The target is a GIY-YIG domain-containing protein from Bacteroidaceae, and the sequence used may be just one domain of it. Its binding site combines an exposed, largely hydrophobic loop with a neighboring helix that offers aromatic side chains and an aspartate.

Target sequence: MEFYNCRLSVQYYQWVNINKAMKRELMFIKDFRPVYGYDKQIDNLEDDDLTDLPSKPGVYIIVSFKTKFIYPIGQSKVIYIGKTDNIQRRLKEHQRNLINAINDRFNECWHLDRYNYMRYHGAKVYYYTCRGYQESKDLESSIIESFYDRYGSIPVANGARSFRCVKD

Starting minibinder, 78 residues: MSESKYKKLTAEELKEILREAGDLVIHDRKDELVLVVTDKKGNRERYVVPKSDKALMNVVAEAQKKLAAKGKLRVIDE

Folding the sequences together gives this model.
């Protein structure tokens, strides 16, 4: 715990070089990059080709194109923070569900609100690979805790219903 | 943009206002939010929320979720 906290502090100081609002969100993402792997991104979840994504455990962060959601402290474009045992599989599932939501295709999925955030506000994705699923669980918890500390709440789509979607 | 001309809001009053909103535009300023709330009948009202008022900021942060998921939220950074 203290070891990771120390690394986050150093990286936080070294990444300040962007406009004020964008700087805070990018620093959050970059602060986690060196500890947990490469800074990889998907610019548009709806359209991008996902065939080259790793079939490895990891954590992903879904971010709007423009909308900065209001939090008790500050604002952020982050829609959702999630984990998976297979980055490629999970992001392909999100892509299909997003396309279905955009096209008003009904499905039995009760997390439609999650995809409506992406539908109306866009979806860029950052992901980090892990060595195993347990590491992805621990990393997700750490990122969500850090987000809560920074903004005063969990991301807009990480409600109680988000936890029920973990099985996929 | 006119100056704020509204009564003191309680968190309960703001929660009710936003619960009945059909559309919400938030002007995000340095020390305050300006909420432009359109109800379901099309009536438009403006509210100023100081960022120092944590109870009101919590109400806005929670209430925006439903509107955002319906495509009825815009946030304008100032």
């Amino acid at each position: 715990m203290e070891f990771y906290n120390c690394r986050l502090s150093v990286q936080y100081y070294q990444w300040v070089n962007i406009n004020k609002a964008m700087k805070r969100e990018l620093m959050f993402i970059k602060d986690f990059r060196p500890v947990y792997g490469y800074d990889k991104q998907i610019d548009n979840l709806e359209d991008d080709d996902l065939t080259d994504l790793p079939s490895k455990p990891g954590v992903y962060i879904i971010v709007s194109f423009k909308t900065k959601f209001i939090y008790p402290i500050g604002q952020s474009k982050v829609i959702y923070i999630g984990k998976t045992d297979n980055i490629q599989r999970r992001l392909k599932e999100h892509q299909r569900n997003l396309i279905n939501a955009i096209n008003d295709r009904f499905n039995e999925c009760w997390h439609l609100d999650r995809y409506n955030y992406m539908r109306y506000h866009g979806a860029k994705v950052y992901y980090y690979t892990c060595r195993g699923y347990q590491e992805s669980k621990d990393l997700e918890s750490s990122i969500i805790e850090s987000f809560y500390d920074r903004y005063g709440s969990i991301p807009v789509a990480n409600g109680a219903r988000s936890f029920r979607c973990v099985k996929d | 943009m006119s100056e704020s001309k509204y009564k003191k809001l309680t968190a309960e009053e703001l929660k009710e206002i936003l619960r009945e909103a059909g559309d919400l535009v938030i002007h995000d300023r340095k020390d305050e939010l300006v909420l432009v709330v359109t109800d379901k009948k099309g009536n438009r009202e403006r509210y100023v929320v100081p960022k120092s008022d944590k109870a009101l900021m919590n109400v806005v942060a929670e209430a925006q979720k439903k509107l955002a998921a319906k495509g009825k939220l815009r946030v304008i950074d100032e």

All structures and binding effects described here were computed, and none was measured.

In the starting model, the binder's Ile26, Leu33 and Val75, on strands 1, 2 and 4, gathered around target Ile70. Binder helix 2 ran along the target loop from Phe69 to Pro72 and reached target Asp113, Tyr117 and His121. Binder Asp28 formed a hydrogen bond with target Gln75, and binder Asp77 a salt bridge with target Lys68. This design served as the first running best, and each candidate was made from, and compared with, the running best of the moment.

The first candidate carried Q64Y and A69V, both in helix 2, and was predicted to bind far more weakly. Binder Gln64 had rested against target Phe69 and Ile70 and hydrogen-bonded to the Ile70 backbone, while binder Ala69 had touched target Asp113 and Tyr117. The candidate could not be placed reliably on the target. Losing the glutamine amide is a plausible cause, but the branched valine may also have contributed.

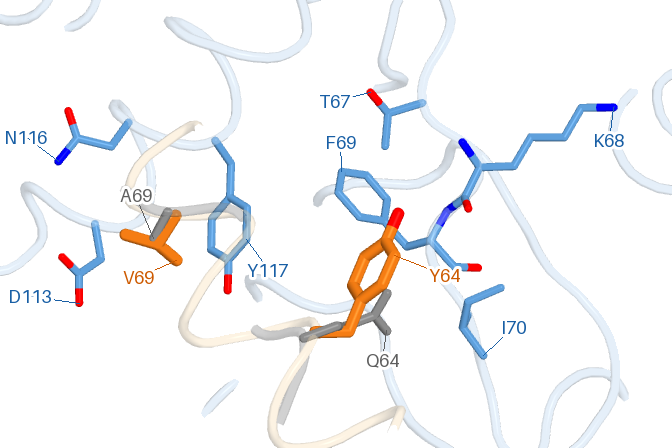
Q64Y and A69V laid onto the earlier pose near target Phe69, Ile70, Asp113 and Tyr117, with old side chains gray, new ones orange and target residues blue. Throughout, dashed lines are the polar contacts of just the one model drawn; only those that persist from model to model count as bonds in the text.

Pairing L33V in strand 2 with V60Y in helix 2 was strongly disfavored by the calculation. Both original residues had touched target Ile70, and no dependable pose emerged after their replacement. Shortening one side of this hydrophobic cradle while enlarging the other may have spoiled its shape.

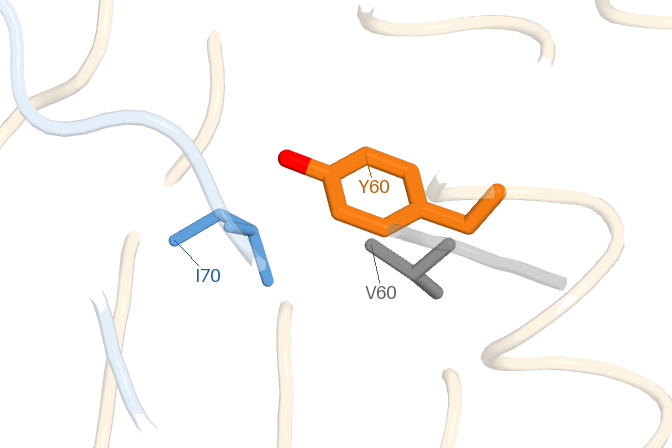
V60Y beside target Ile70.

With Q64F in helix 2 and V75M in strand 4, the design was expected to be a much weaker binder. Again both original side chains had met target Ile70, and the new complex was too uncertain to interpret. A phenylalanine side chain cannot supply glutamine's hydrogen bond, though its effect could not be separated from the methionine's.

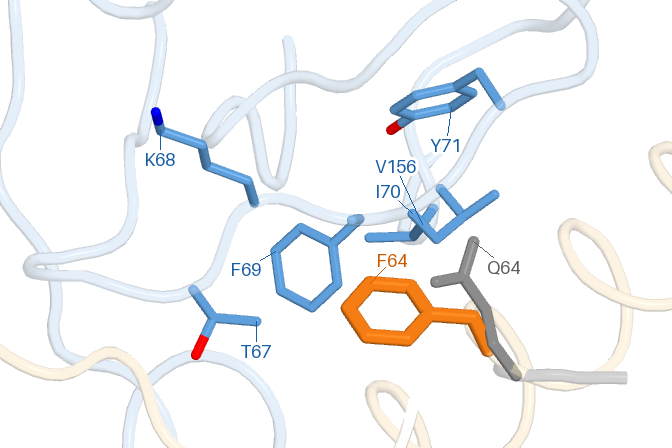
Q64F laid onto the earlier pose, near target Phe69, Ile70, Tyr71 and Val156.

The helix 2 replacements M57Q and N58I were computed to be favorable. Binder Met57 had only grazed the target loop, whereas Gln57 lay against target Pro72. Binder Ile58 kept the contact that asparagine had made with that proline, and the hydrogen bond from binder Asp28 to target Gln75 disappeared. Isoleucine may suit the nonpolar proline ring better, but neither replacement was tested alone. Both were carried into the new running best.

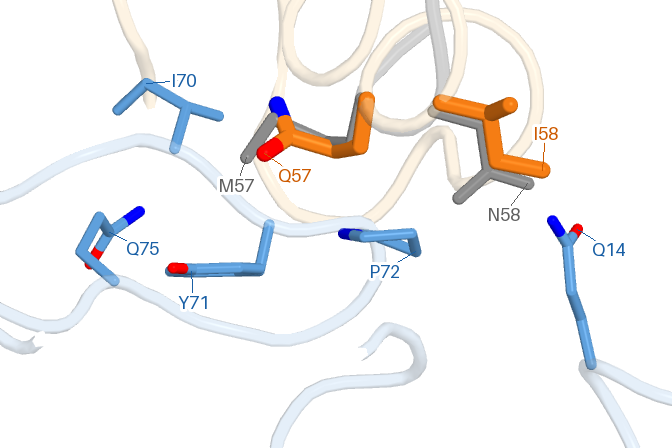
M57Q and N58I near target Ile70, Tyr71 and Pro72, with the old binder laid onto the new pose.

A candidate with L33I and I58S was far less likely to bind, by the model. Binder Leu33 had covered target Ile70 from strand 2, and binder Ile58 had covered target Pro72 from helix 2. No trustworthy pose remained. Serine offers little nonpolar surface and isoleucine branches closer to the backbone than leucine, so either could have loosened the fit.

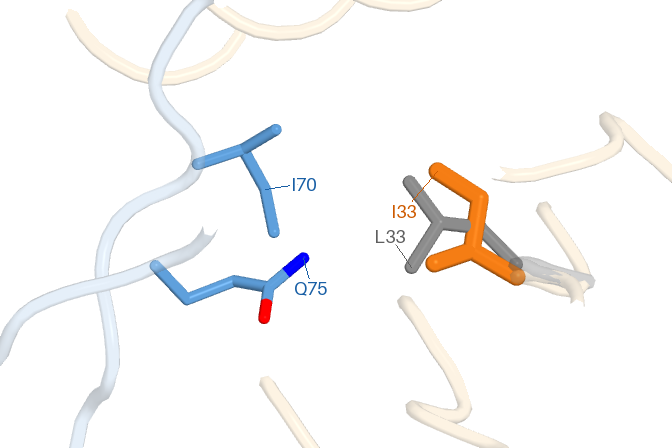
L33I laid onto the earlier pose, beside target Ile70 and Gln75.

D28E in strand 1 with A69W in helix 2 was computed to be highly unfavorable. Binder Asp28 had made only glancing contact with target Lys68 and Gln75, while binder Ala69 sat against target Asp113 and Tyr117. Tryptophan's rigid double ring may have been hard to accommodate there, but without a reliable pose the cause stayed open.

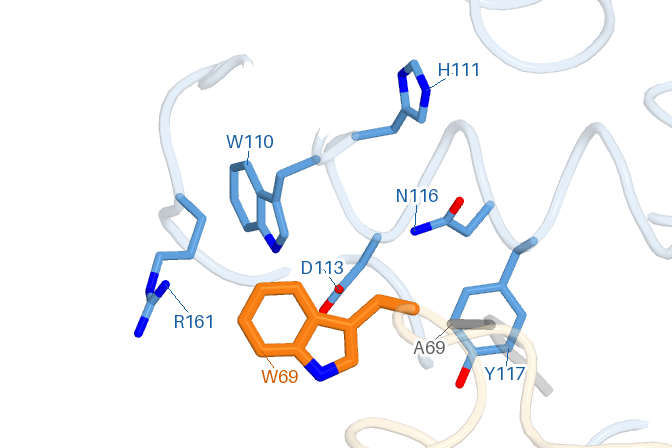
A69W among target Trp110, His111, Asp113, Asn116 and Tyr117.

The combination of Q64L in helix 2 and G71W in the following loop was predicted to bind more weakly. The binder adopted a different pose, with its Leu64 against target Tyr148 and its Trp71 against target Cys165, Val166 and Lys167. Previously, the glycine had just brushed target Tyr120 and the glutamine had held the target Ile70 backbone. Removing a directional bond while adding hydrophobic surface may have encouraged the move.

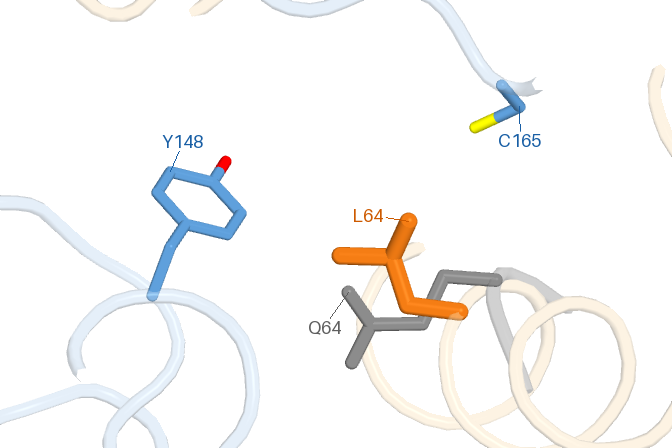
Q64L near target Tyr148 and Cys165, with the old binder laid onto the new pose.

Q57M and A61F, both in helix 2, gave a candidate predicted to bind more tightly. The restored methionine only skimmed the target loop. Binder Phe61 kept alanine's contacts with target Tyr71 and Pro72 and extended to target Ser153. Elsewhere, binder Leu73 met target Phe69, and binder Asp28 gained contact with target Ile70 as binder Val60 lost it. An aromatic ring is a natural partner for tyrosine and proline, which could explain the gain, although the two replacements came together. This became the running best.

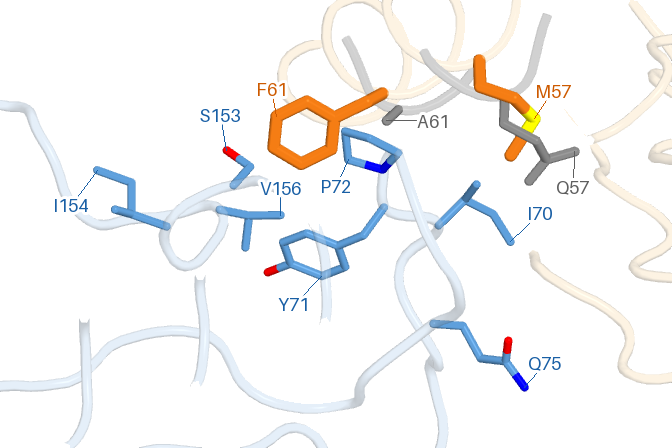
A61F and Q57M with target Ile70, Tyr71, Pro72 and Ser153.

The calculation strongly disfavored the single replacement A68G. In helix 2, the binder's alanine had nestled among target Phe69, Tyr117 and His121. Glycine kept the backbone hydrogen bond to His121 but lost the packing. The methyl group probably filled a small aromatic recess, and glycine's flexibility may also have destabilized the helix.

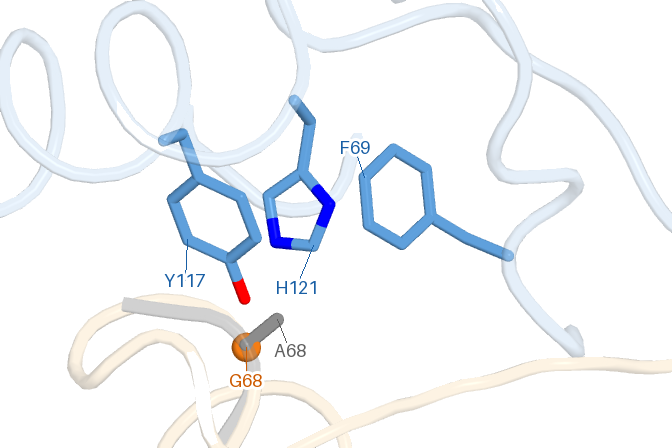
A68G among target Phe69, Tyr117 and His121.

F61E alone was expected to make a much weaker binder. The glutamate still touched target Tyr71 and Pro72, added target Ile70 and hydrogen-bonded to target Ser153. Among other shifts, binder Ala69 lost target Asp113 and binder Leu73 lost target Phe69. A new hydrogen bond apparently could not repay the cost of removing the ring and drawing a charge out of water onto a largely nonpolar patch.

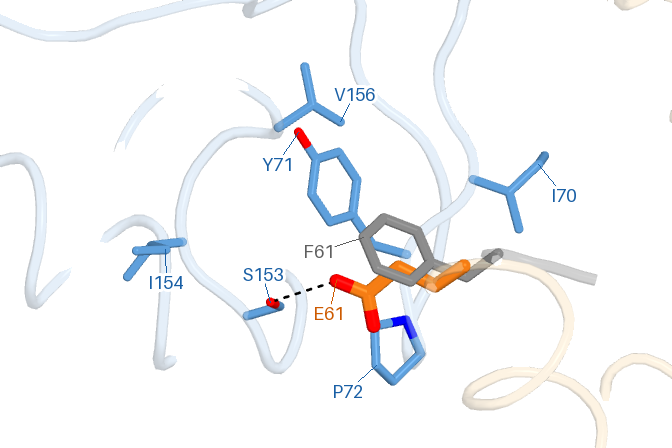
F61E beside target Ile70, Tyr71, Pro72 and Ser153.

With M57F, one helical turn earlier, the candidate was far less likely to bind, by the model. Phenylalanine pressed against target Ile70, Tyr71 and Pro72, which methionine had scarcely reached, but binder Ile58 lost its hold on Pro72. The ring may have displaced a more useful neighbor, a reminder that added contact at one position can cost contact at another.

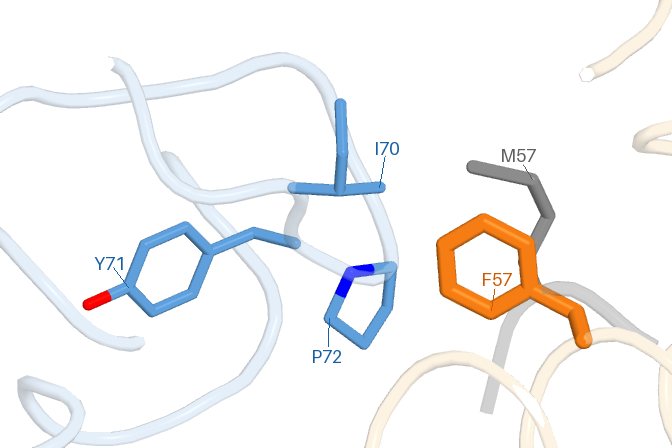
M57F next to target Ile70, Tyr71 and Pro72.

A69E was computed to be unfavorable. Like alanine, the binder's glutamate lay against target Asp113 and Tyr117, but it brought a negative charge close to the aspartate. Repulsion was the likely explanation, and a regained contact between binder Val60 and target Ile70 did not appear to offset it.

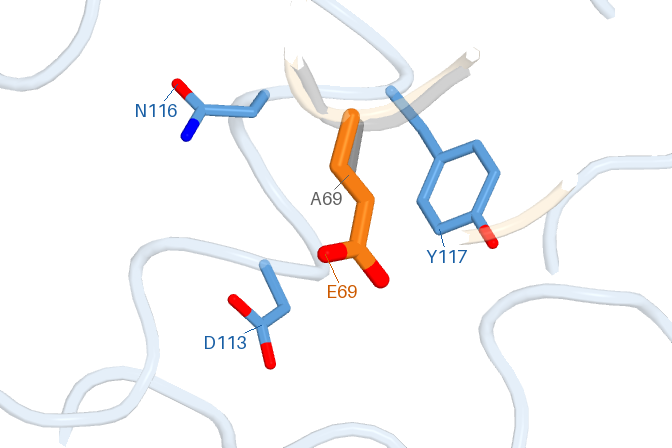
A69E near target Asp113, Asn116 and Tyr117.

The candidate bearing F61V and A69L was predicted to bind much more weakly. Binder Val61 touched target Ile70, Tyr71 and Pro72 but no longer reached Ser153, while binder Leu69 kept alanine's partners. Binder Ile58 came away from target Pro72, and binder Lys65 lost its backbone hydrogen bond to target Tyr117. Less bulk at one point and more at another may have changed how helix 2 was seated.

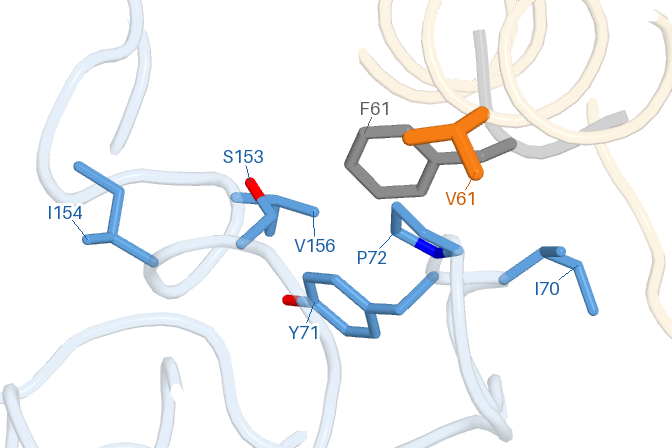
F61V with target Ile70, Tyr71, Pro72 and Ser153.

I58L together with Q64F was heavily disfavored by the calculation. Binder Leu58 still met target Pro72. Binder Phe64 still met target Phe69 and Ile70, but without the backbone hydrogen bond, and binder Ile26, Asp28 and Leu33 all lost contact with Ile70. Every candidate lacking binder Gln64 had fared worse, suggesting that its amide helps position the target loop, though it was never replaced alone.

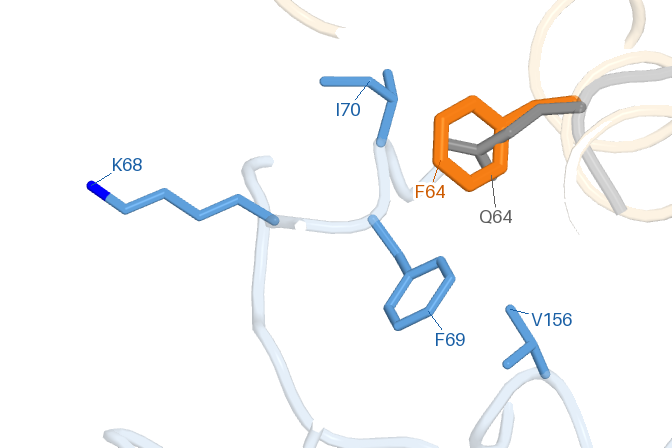
Q64F beside target Lys68, Phe69, Ile70 and Val156.

Combining A55T with F61E in helix 2 was computed to be very unfavorable. Neither alanine nor threonine at binder position 55 made lasting contact with the target. Binder Glu61 again touched target Tyr71 and Pro72 and hydrogen-bonded to Ser153. Since F61E alone had carried a large penalty, it was probably enough to explain this one.

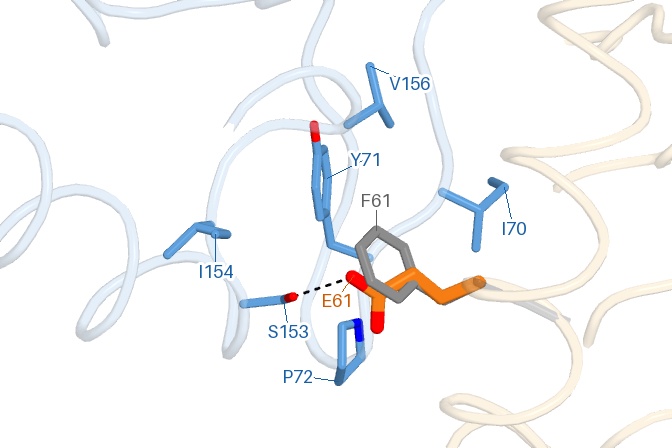
F61E near target Tyr71, Pro72, Ser153 and Ile154.

D28S in strand 1 was expected to give a stronger binder. Aspartate had leaned on target Ile70, whereas serine hydrogen-bonded to target Gln75. Binder Val60 regained contact with Ile70, and binder Asp77 exchanged its salt bridge to target Lys68 for a hydrogen bond to Gln75. A small, neutral hydroxyl plausibly suits the edge of a hydrophobic patch better than a carboxylate does. The candidate became the running best.

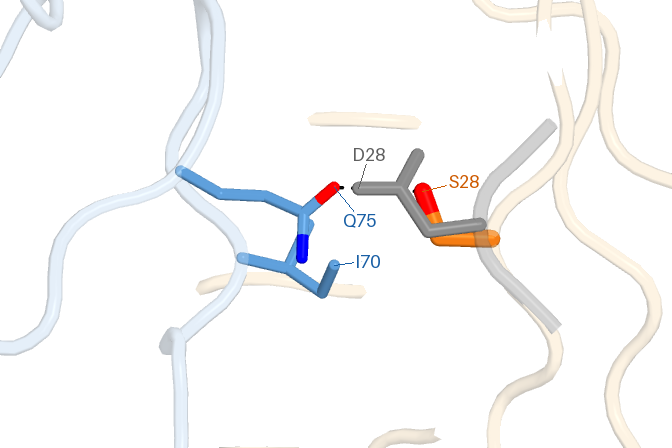
D28S with target Ile70 and Gln75.

The loop replacement K51A, paired with A69L, left the design less likely to bind, by the model. Binder Lys51 had lightly touched target Gln75, and alanine there made no consistent contact. Binder Leu69 stayed against target Asp113 and Tyr117, and binder Asp77 returned to its salt bridge. Binder Leu73 lost target Phe69, and the backbone bond from binder Lys65 to target Tyr117 vanished, as in the earlier A69L candidate. Leucine may have nudged the helix, although its share of the penalty was not isolated.

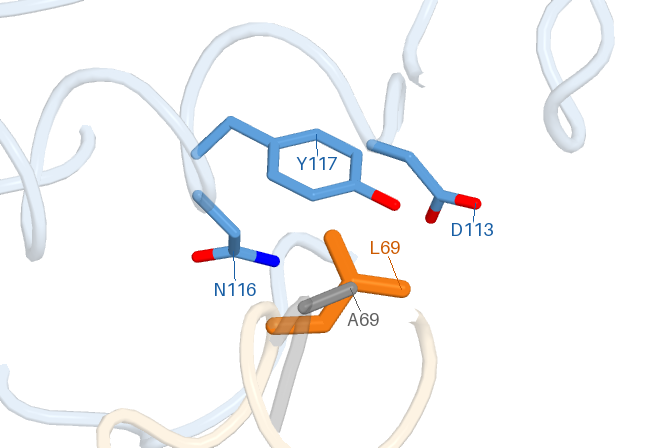
A69L beside target Asp113, Asn116 and Tyr117.

With A69K, the candidate was predicted to bind about as tightly as the running best, which stayed in place. Lysine kept alanine's contacts and added a salt bridge to target Asp113. However, binder Lys65 lost its backbone bond to target Tyr117, and binder Ala68 lost contact with target Phe69. Charge attraction may have roughly balanced the disturbance from a longer side chain.

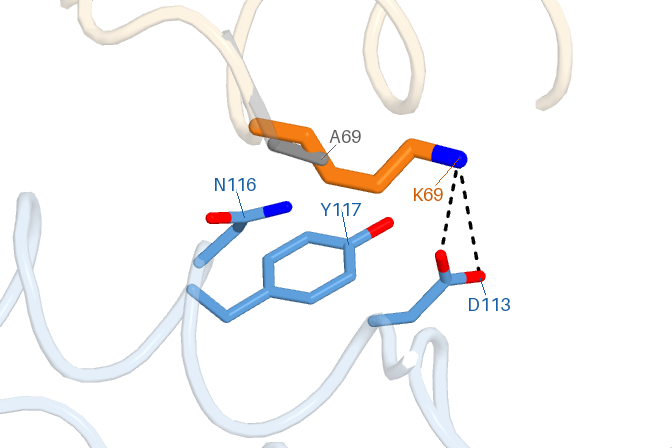
A69K with target Asp113, Asn116 and Tyr117.

The best design overall differed from the start by D28S, N58I and A61F. It was predicted to bind far more tightly than the start, and its interface was modelled with confidence.

Final sequence: MSESKYKKLTAEELKEILREAGDLVIHSRKDELVLVVTDKKGNRERYVVPKSDKALMIVVFEAQKKLAAKGKLRVIDE

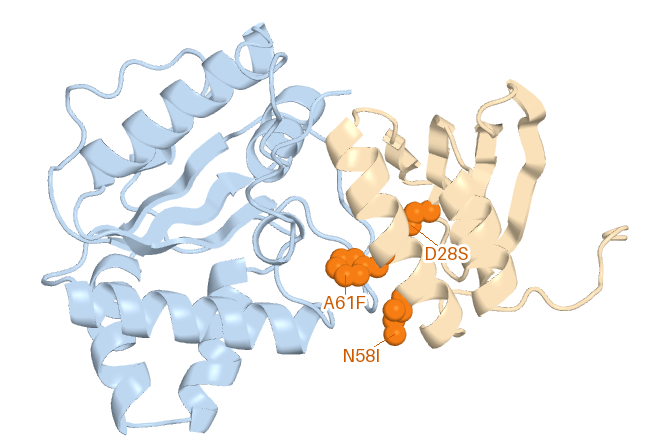
The whole final complex, with the target pale blue, the binder pale orange and the side chains from D28S, N58I and A61F as orange spheres.

The predictions favored a binder that enclosed the target loop in well-fitted nonpolar side chains. Binder Ile26, Leu33 and Val60 surrounded target Ile70, binder Ile58 covered target Pro72, and the aromatic binder Phe61 spanned target Tyr71, Pro72 and Ser153. The favored polar partners were neutral, with binder Gln64 bonding to the target Ile70 backbone and binder Ser28 to target Gln75. Against the target helix, alanine served well at binder positions 68 and 69, with lysine tolerated at 69.

The clearest things to avoid in the binder, each disfavored on its own, were glycine at 68, glutamate at 61 or 69, and phenylalanine at 57. Paired replacements also argued, less directly, against giving up glutamine at 64, reshaping the cradle around target Ile70, or putting larger hydrophobic side chains at binder position 69.